# Reshaping a minibinder for ribosomal protein bL21

The starting design is a 75-residue minibinder that lays its third helix across the strands of bL21, a protein of the large ribosomal subunit from Clostridia. Every structure here, and every gain, loss or tie, is a computational estimate rather than a measurement.

Target sequence: MYAIIMTGGKQYRVSEGDVLRVEKLPVAAGEKVVLDKVLAVGEGADLQVGTPYVNGARVTATVEAQGKGKKIIVFKYKPKKNYRRKQGHRQPYTRLRIEKIEVQ

Starting design: DRELARFMIRQAARKYGISYREAERFYNSFDRKLGSLIPADMSPEAILMIFLLYVEQHLKAEAAARARGEPYHPQ

The two are predicted to dock like this:
């Protein structure tokens, strides 16, 4: 069983047992979260699409970690002075283990 | 939108290593079977993800049917 979920304004394709990074969720590592914004759910070629969410569908996941992504360099450019300034930025994320995909 | 449809067809062809014509047949099947179920306000990114999933599942079913020597018709 697989699903497409929406969280943090982004869509993710998930199957039971998957480990993935999503936009940060306010849930401590080791705790469970229920993701109920399910855009589609399916088994093999049988696909059920939500309007916008599939009613009665939910994805249960365990939070494995909270972290920050790879450091990225953001240029600050001041054209009048032809000056460049680098800034580091790391995107917060939550790492999830997908435990179960259910449709009632 | 014809431009979104062509974009989606190209992405499926590239992702799954199939011809544009084969990806287009999947798109037409997808649109006919599931198009009315897609909310008008669903983001293009979500629609693409659902379409790619549709293509992948049908390719797997086709491969399984061919291994058994059986015909397969997409949904």
């Amino acid at each position: 069983m697989y699903a497409i979920i929406m969280t943090g304004g982004k869509q993710y394709r998930v199957s039971e047992g998957d480990v993935l990074r999503v936009e940060k969720l306010p849930v401590a590592a080791g705790e469970k979260v229920v993701l109920d914004k399910v855009l589609a759910v399916g088994e093999g070629a049988d696909l059920q699409v939500g309007t916008p969410y599939v009613n009665g569908a939910r994805v249960t996941a365990t939070v494995e970690a909270q972290g920050k992504g790879k450091k990225i360099i953001v240029f600050k450019y001041k054209p009048k002075k032809n000056y460049r300034r680098k800034q580091g930025h790391r995107q917060p994320y939550t790492r999830l283990r997908i435990e179960k995909i259910e449709v009632q | 939108d014809r431009e979104l449809a062509r974009f989606m067809i190209r992405q499926a062809a590239r992702k799954y290593g199939i011809s544009y014509r084969e990806a287009e047949r999947f798109y037409n099947s997808f649109d006919r079977k599931l198009g009315s179920l897609i909310p008008a306000d669903m983001s293009p990114e979500a629609i693409l993800m659902i379409f790619l999933l549709y293509v992948e599942q049908h390719l797997k079913a086709e491969a399984a049917a061919r291994a058994r020597g059986e015909p397969y018709h997409p949904q």

On the binder, Met49, Ile50 and Leu53 gather around target Ile4, with Ala46 against target Gln11 and Gln57 against target Tyr2 and Gly44. Binder Glu56 forms a salt bridge with target Arg13, which also lies near the like charge of binder Lys60. From the preceding loop, binder Pro39 rests on target Thr51 and Pro52.

Each design is made from, and compared with, the best so far: the parent sequence.

## 1. Would dropping A46L+L53K mean missing a better binder?

Prediction: No, binding is expected to decline.

The variant has no reliable modelled placement. In the parent, binder Ala46 meets target Gln11, and binder Leu53 meets target Tyr2, Ile4 and Arg13. Lysine would bring positive charge to a greasy patch beside an arginine, while leucine may crowd position 46. Either could be responsible.

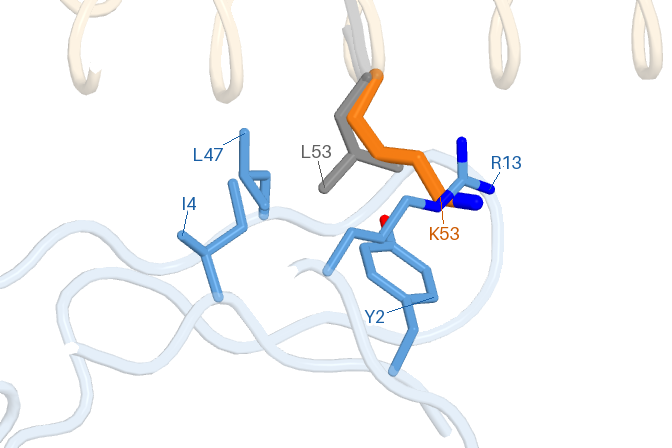
L53K is overlaid on the parent's pose near target Tyr2, Ile4 and Arg13, with the old side chain gray, the new one orange and target residues blue. In every panel, a dashed line is a polar contact in that particular model; the discussion ignores those that don't recur across predictions.

## 2. Is A46Q+M49V likely to gain or lose affinity?

Prediction: It is likely to lose affinity.

No convincing docked arrangement emerges. Binder Met49 spans target Ile4, Gln11, Tyr12 and Arg13, a reach that short, branched valine probably lacks. The larger side chain at binder position 46 may also contribute.

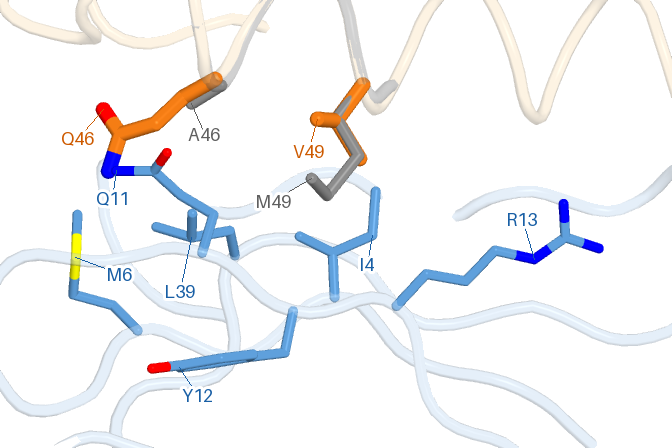
A46Q+M49V is overlaid on the parent's pose near target Ile4, Gln11, Tyr12 and Arg13.

## 3. How does P39E+I50L compare with the parent sequence?

Prediction: It probably underperforms.

Its position on the target is uncertain. Glutamate replaces the rigid ring that meets target Thr51 and Pro52, while leucine changes the branching of a side chain fitted against target Ile4, Ala40 and Val49. Either fit could suffer.

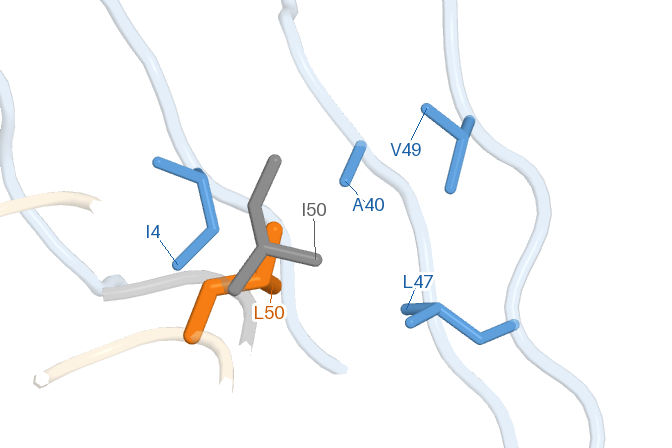
I50L is shown with target Ile4, Ala40, Leu47 and Val49.

## 4. Would skipping L34F mean passing up a better binder?

Prediction: Yes, it is expected to bind better.

In the binder's second helix, Leu34 only grazes target Leu47. Phenylalanine settles against both target Leu47 and Val49, and binder Tyr54 also gains contact with that leucine. The larger ring plausibly covers this hydrophobic patch more fully. L34F is carried forward.

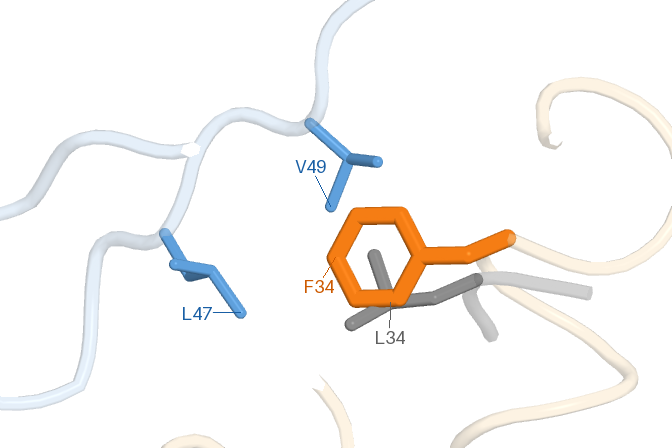
L34F is shown with target Leu47 and Val49.

## 5. Should F34P raise or lower affinity?

Prediction: Affinity is likely to fall.

Proline gives up the phenyl ring's hold on target Leu47 and Val49 and, lacking a backbone NH, may distort the helix. New contacts, from binder Asp41 and Met42 to target Pro52 and from binder His58 to target Ala45, apparently do not compensate.

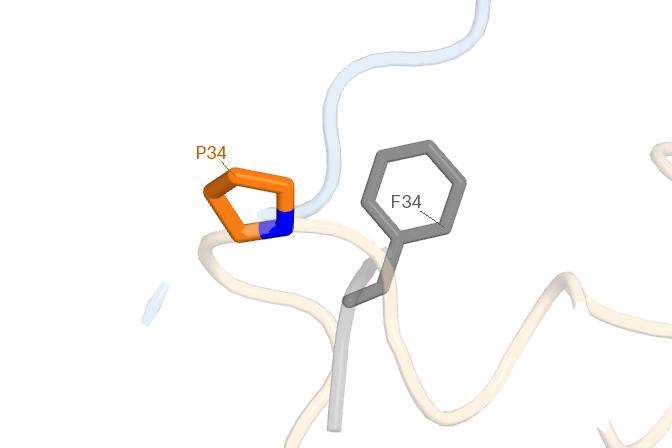
F34P is shown with the old binder overlaid on the new pose and no target residue close enough to draw.

## 6. How does P39V+Q57H fare against the parent sequence?

Prediction: It probably falls far short.

Binder Pro39 meets target Thr51 and Pro52, and binder Gln57 meets target Tyr2 and Gly44, so two separate footholds change together. The variant cannot be placed with confidence, leaving each substitution's share unclear.

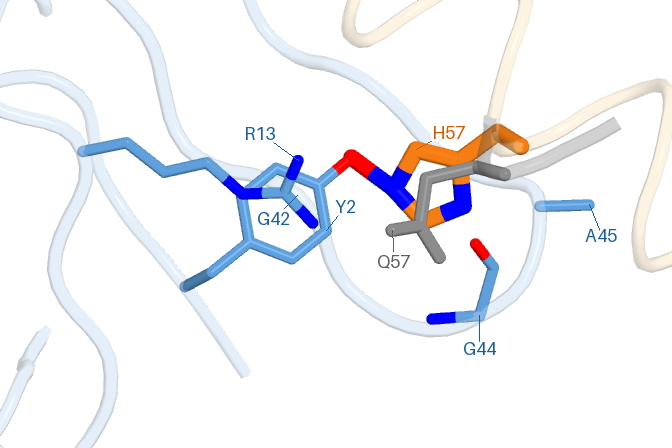
Q57H is shown with target Tyr2, Gly42 and Gly44.

## 7. Would leaving out I38F+K60W cost us a better binder?

Prediction: No, computed binding declines sharply.

Binder Ile38 only brushes target Val49, and binder Lys60 sits near target Arg13. Removing that charge pairing might seem helpful, yet no dependable complex results. Two bulky aromatics may be hard to accommodate, though the contacts cannot confirm this.

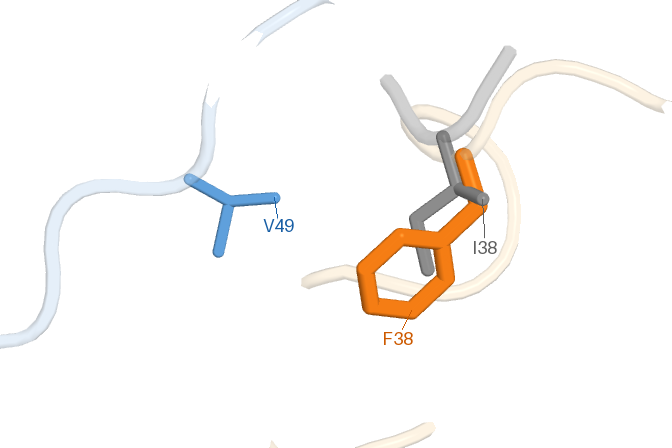
I38F is shown with target Val49.

## 8. Is M42Q+P44H likely to gain or lose affinity?

Prediction: It is likely to gain a great deal.

The local contacts do not explain why. Binder Met42 skims target Leu39, Gly50 and Pro52, glutamine skims only the first, and neither residue at binder position 44 makes lasting contact.

Elsewhere, binder Leu53 trades target Arg13 for Leu47. Binder Gln57 leaves target Tyr2, meets target Gly42 and hydrogen-bonds to the backbone of target Gly44. This suggests that the third helix sits a little differently. Both substitutions are carried forward.

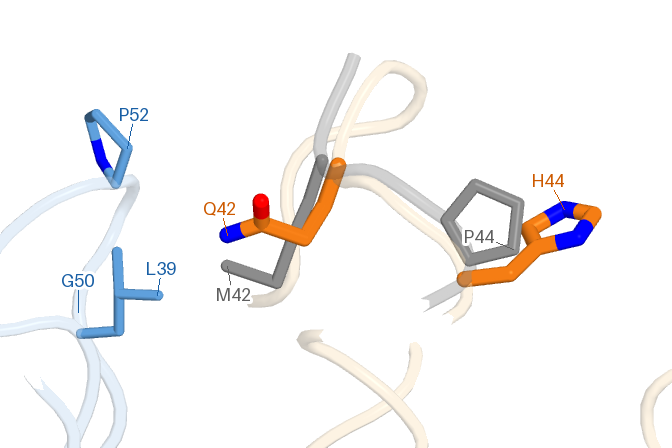
M42Q+P44H is shown with target Leu39, Gly50 and Pro52.

## 9. How does A46L alone compare with the parent sequence?

Prediction: It probably does far worse.

Binder Ala46 fits against target Gln11, whereas leucine meets target Leu39. Binder Pro39 loses target Thr51 and Pro52, and binder Met49 loses target Tyr12, although binder Leu53 and Gln57 regain target Arg13 and Tyr2, respectively. The extra bulk seems to lever one end of the interface out of place.

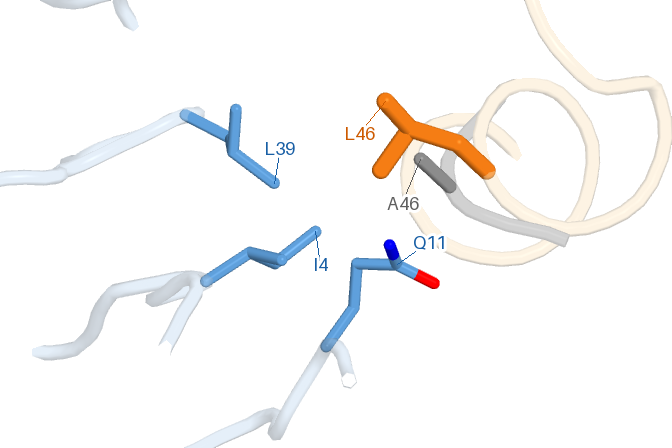
A46L is shown with target Ile4, Gln11 and Leu39.

## 10. Would dropping F30K+A61E mean missing a better binder?

Prediction: No, binding is expected to be much weaker.

Binder Phe30 lightly touches target Leu47, while lysine makes no stable contact. Binder Phe34 and Leu53 both lose that leucine, and Phe34 also loses target Val49, so Phe30 may support this hydrophobic cluster.

Binder Glu61 engages target Ala45 more fully than alanine does, and binder Asp41 and Gln42 pick up target Pro52. These gains appear insufficient, and the two substitutions' effects cannot be separated.

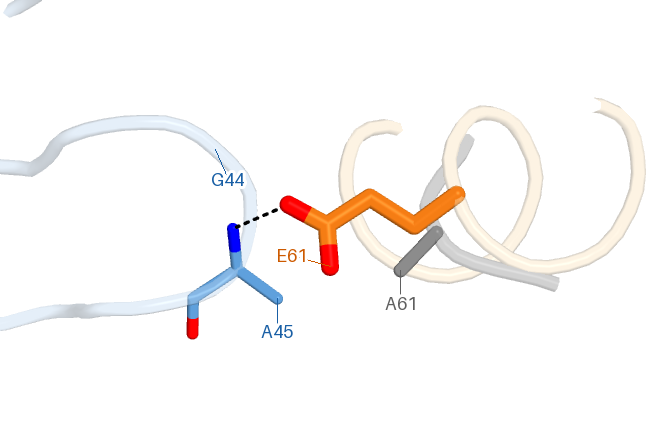
A61E is shown with target Gly44 and Ala45.

## 11. Should Q57L+H58Q raise or lower affinity?

Prediction: Affinity is likely to rise.

Binder Gln57 hydrogen-bonds to the backbone of target Gly44 and Asp46. Leucine gives up those bonds and nestles against target Tyr2, Gly42 and Leu47. Next door, binder Gln58 hydrogen-bonds to the backbone of target Ala45, a residue that histidine only grazes. Binder Leu53 also regains target Arg13.

The pair plausibly adds nonpolar contact while keeping a polar link to the target loop. Both are carried forward.

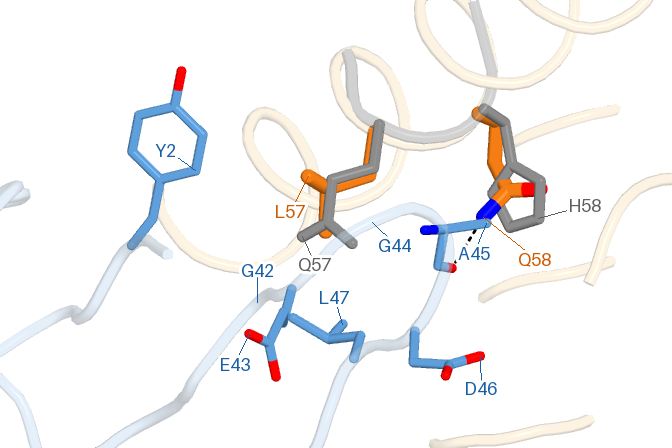
Q57L+H58Q is shown with target Tyr2 and the stretch from Gly42 to Leu47.

## 12. How does E22Q+P74I measure up to the parent sequence?

Prediction: It probably matches it.

Neither binder position, 22 in the second helix or 74 in the tail, holds the target before or after, which fits a neutral result. The parent sequence stays.

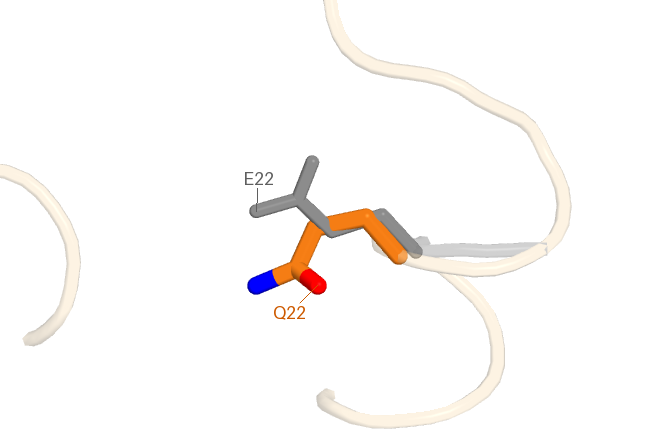
E22Q is shown with no target residue close enough to draw.

## 13. Would skipping L57S mean passing up a better binder?

Prediction: No, modelled binding drops steeply.

Binder Leu57 sits against target Tyr2, Gly42 and Leu47, while serine merely brushes target Tyr2, Gly44 and Ala45. Two hydrogen bonds also disappear, from binder Gln58 to target Ala45 and from binder Lys60 to target Tyr2, though binder Ile50 gains target Val49. Serine is probably too small to fill the site and steady its neighbors.

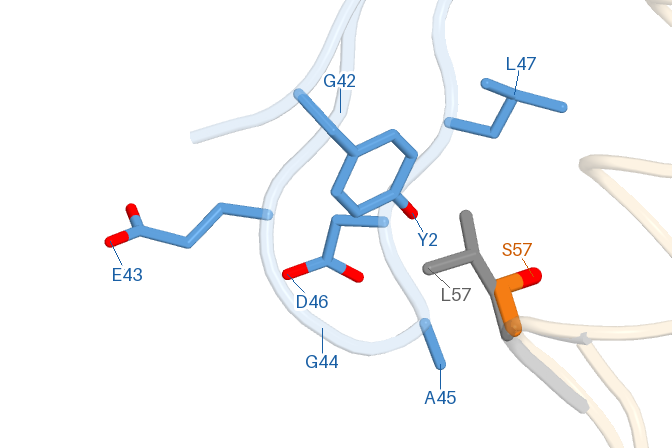
L57S is shown with target Tyr2 and the stretch from Gly42 to Leu47.

## 14. Is Q11E+A64K likely to gain or lose affinity?

Prediction: Likely neither; affinity probably holds.

Binder Gln11 and Ala64, in the first and third helices, have no persistent target contact, and nor do their charged replacements. Neither substitution is kept.

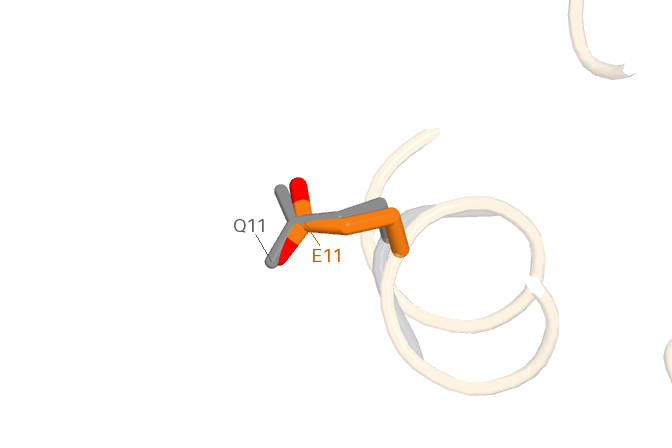
The binder's Q11E is shown with no target residue close enough to draw.

## 15. How does P39T+Q75I fare against the parent sequence?

Prediction: It probably underperforms.

Threonine loses binder Pro39's contacts with target Thr51 and Pro52. At the binder's tip, Gln75 skims target Ala45 and Asp46, and isoleucine skims only the alanine. Binder Lys60 is no longer close to target Arg13, but any relief seems outweighed. The lost proline contacts are the likelier cause, though this pair cannot prove it.

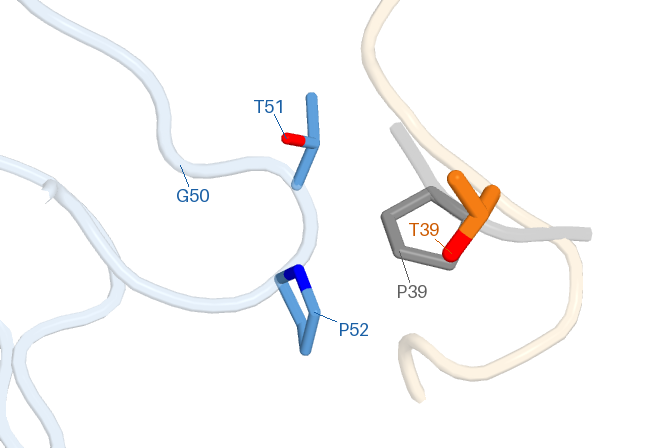
P39T is shown with target Gly50, Thr51 and Pro52.

## 16. Would leaving out E62G cost us a better binder?

Prediction: No, it is expected to bind about the same.

Position 62 in the binder's third helix makes no lasting target contact as either residue. Binder Leu53 loses target Arg13 at no evident cost. The parent sequence stays.

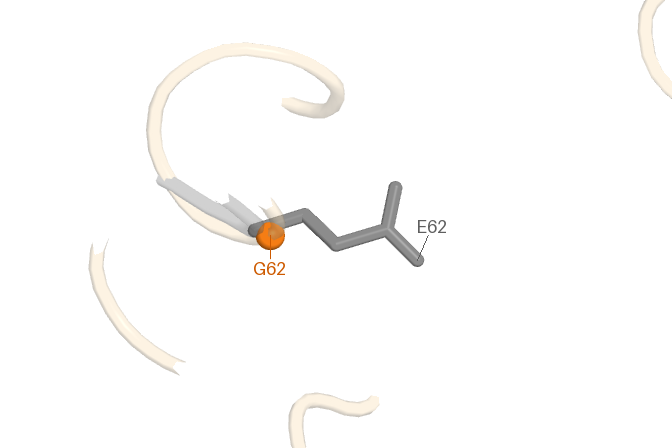
E62G is shown with no target residue close enough to draw.

## The best design

Design 11 is the best overall, carrying L34F+M42Q+P44H+Q57L+H58Q. It is predicted to bind far better than the starting design, and its interface is modelled with confidence.

Final sequence: DRELARFMIRQAARKYGISYREAERFYNSFDRKFGSLIPADQSHEAILMIFLLYVELQLKAEAAARARGEPYHPQ

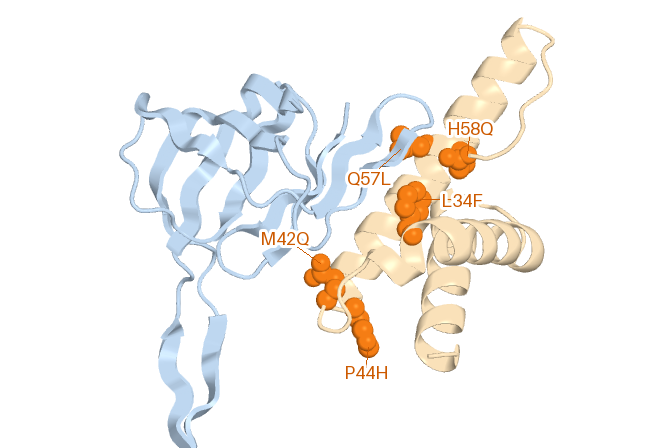
The final complex shows the target in pale blue and the binder in pale orange, with side chains that differ from the start as orange spheres.

## What this target wants from a binder

The predictions favor a hydrophobic helix face across the target's strands. Binder Met49, Ile50 and Leu53 surround target Ile4, with a salt bridge from binder Glu56 to target Arg13 alongside. An aromatic ring at binder position 34 covers target Leu47 and Val49, and binder Tyr54 joins it on the leucine.

At the edges, they favor binder Leu57 against target Tyr2, paired with binder Gln58 bonding to the backbone of target Ala45. They also favor a small residue at binder position 46, and binder Pro39 against target Thr51 and Pro52. Binder Gln42 and His44 help as a pair, perhaps indirectly.

The clearest things to avoid in the binder are leucine's bulk at 46, proline at 34 and a side chain as small as serine at 57. Replacing Pro39, shortening Met49, or putting lysine at 30 or 53 also looks unfavorable, though these appear only in paired substitutions. The substitutions tried at binder positions 11, 22, 62, 64 and 74, all off the interface, leave predicted binding about the same.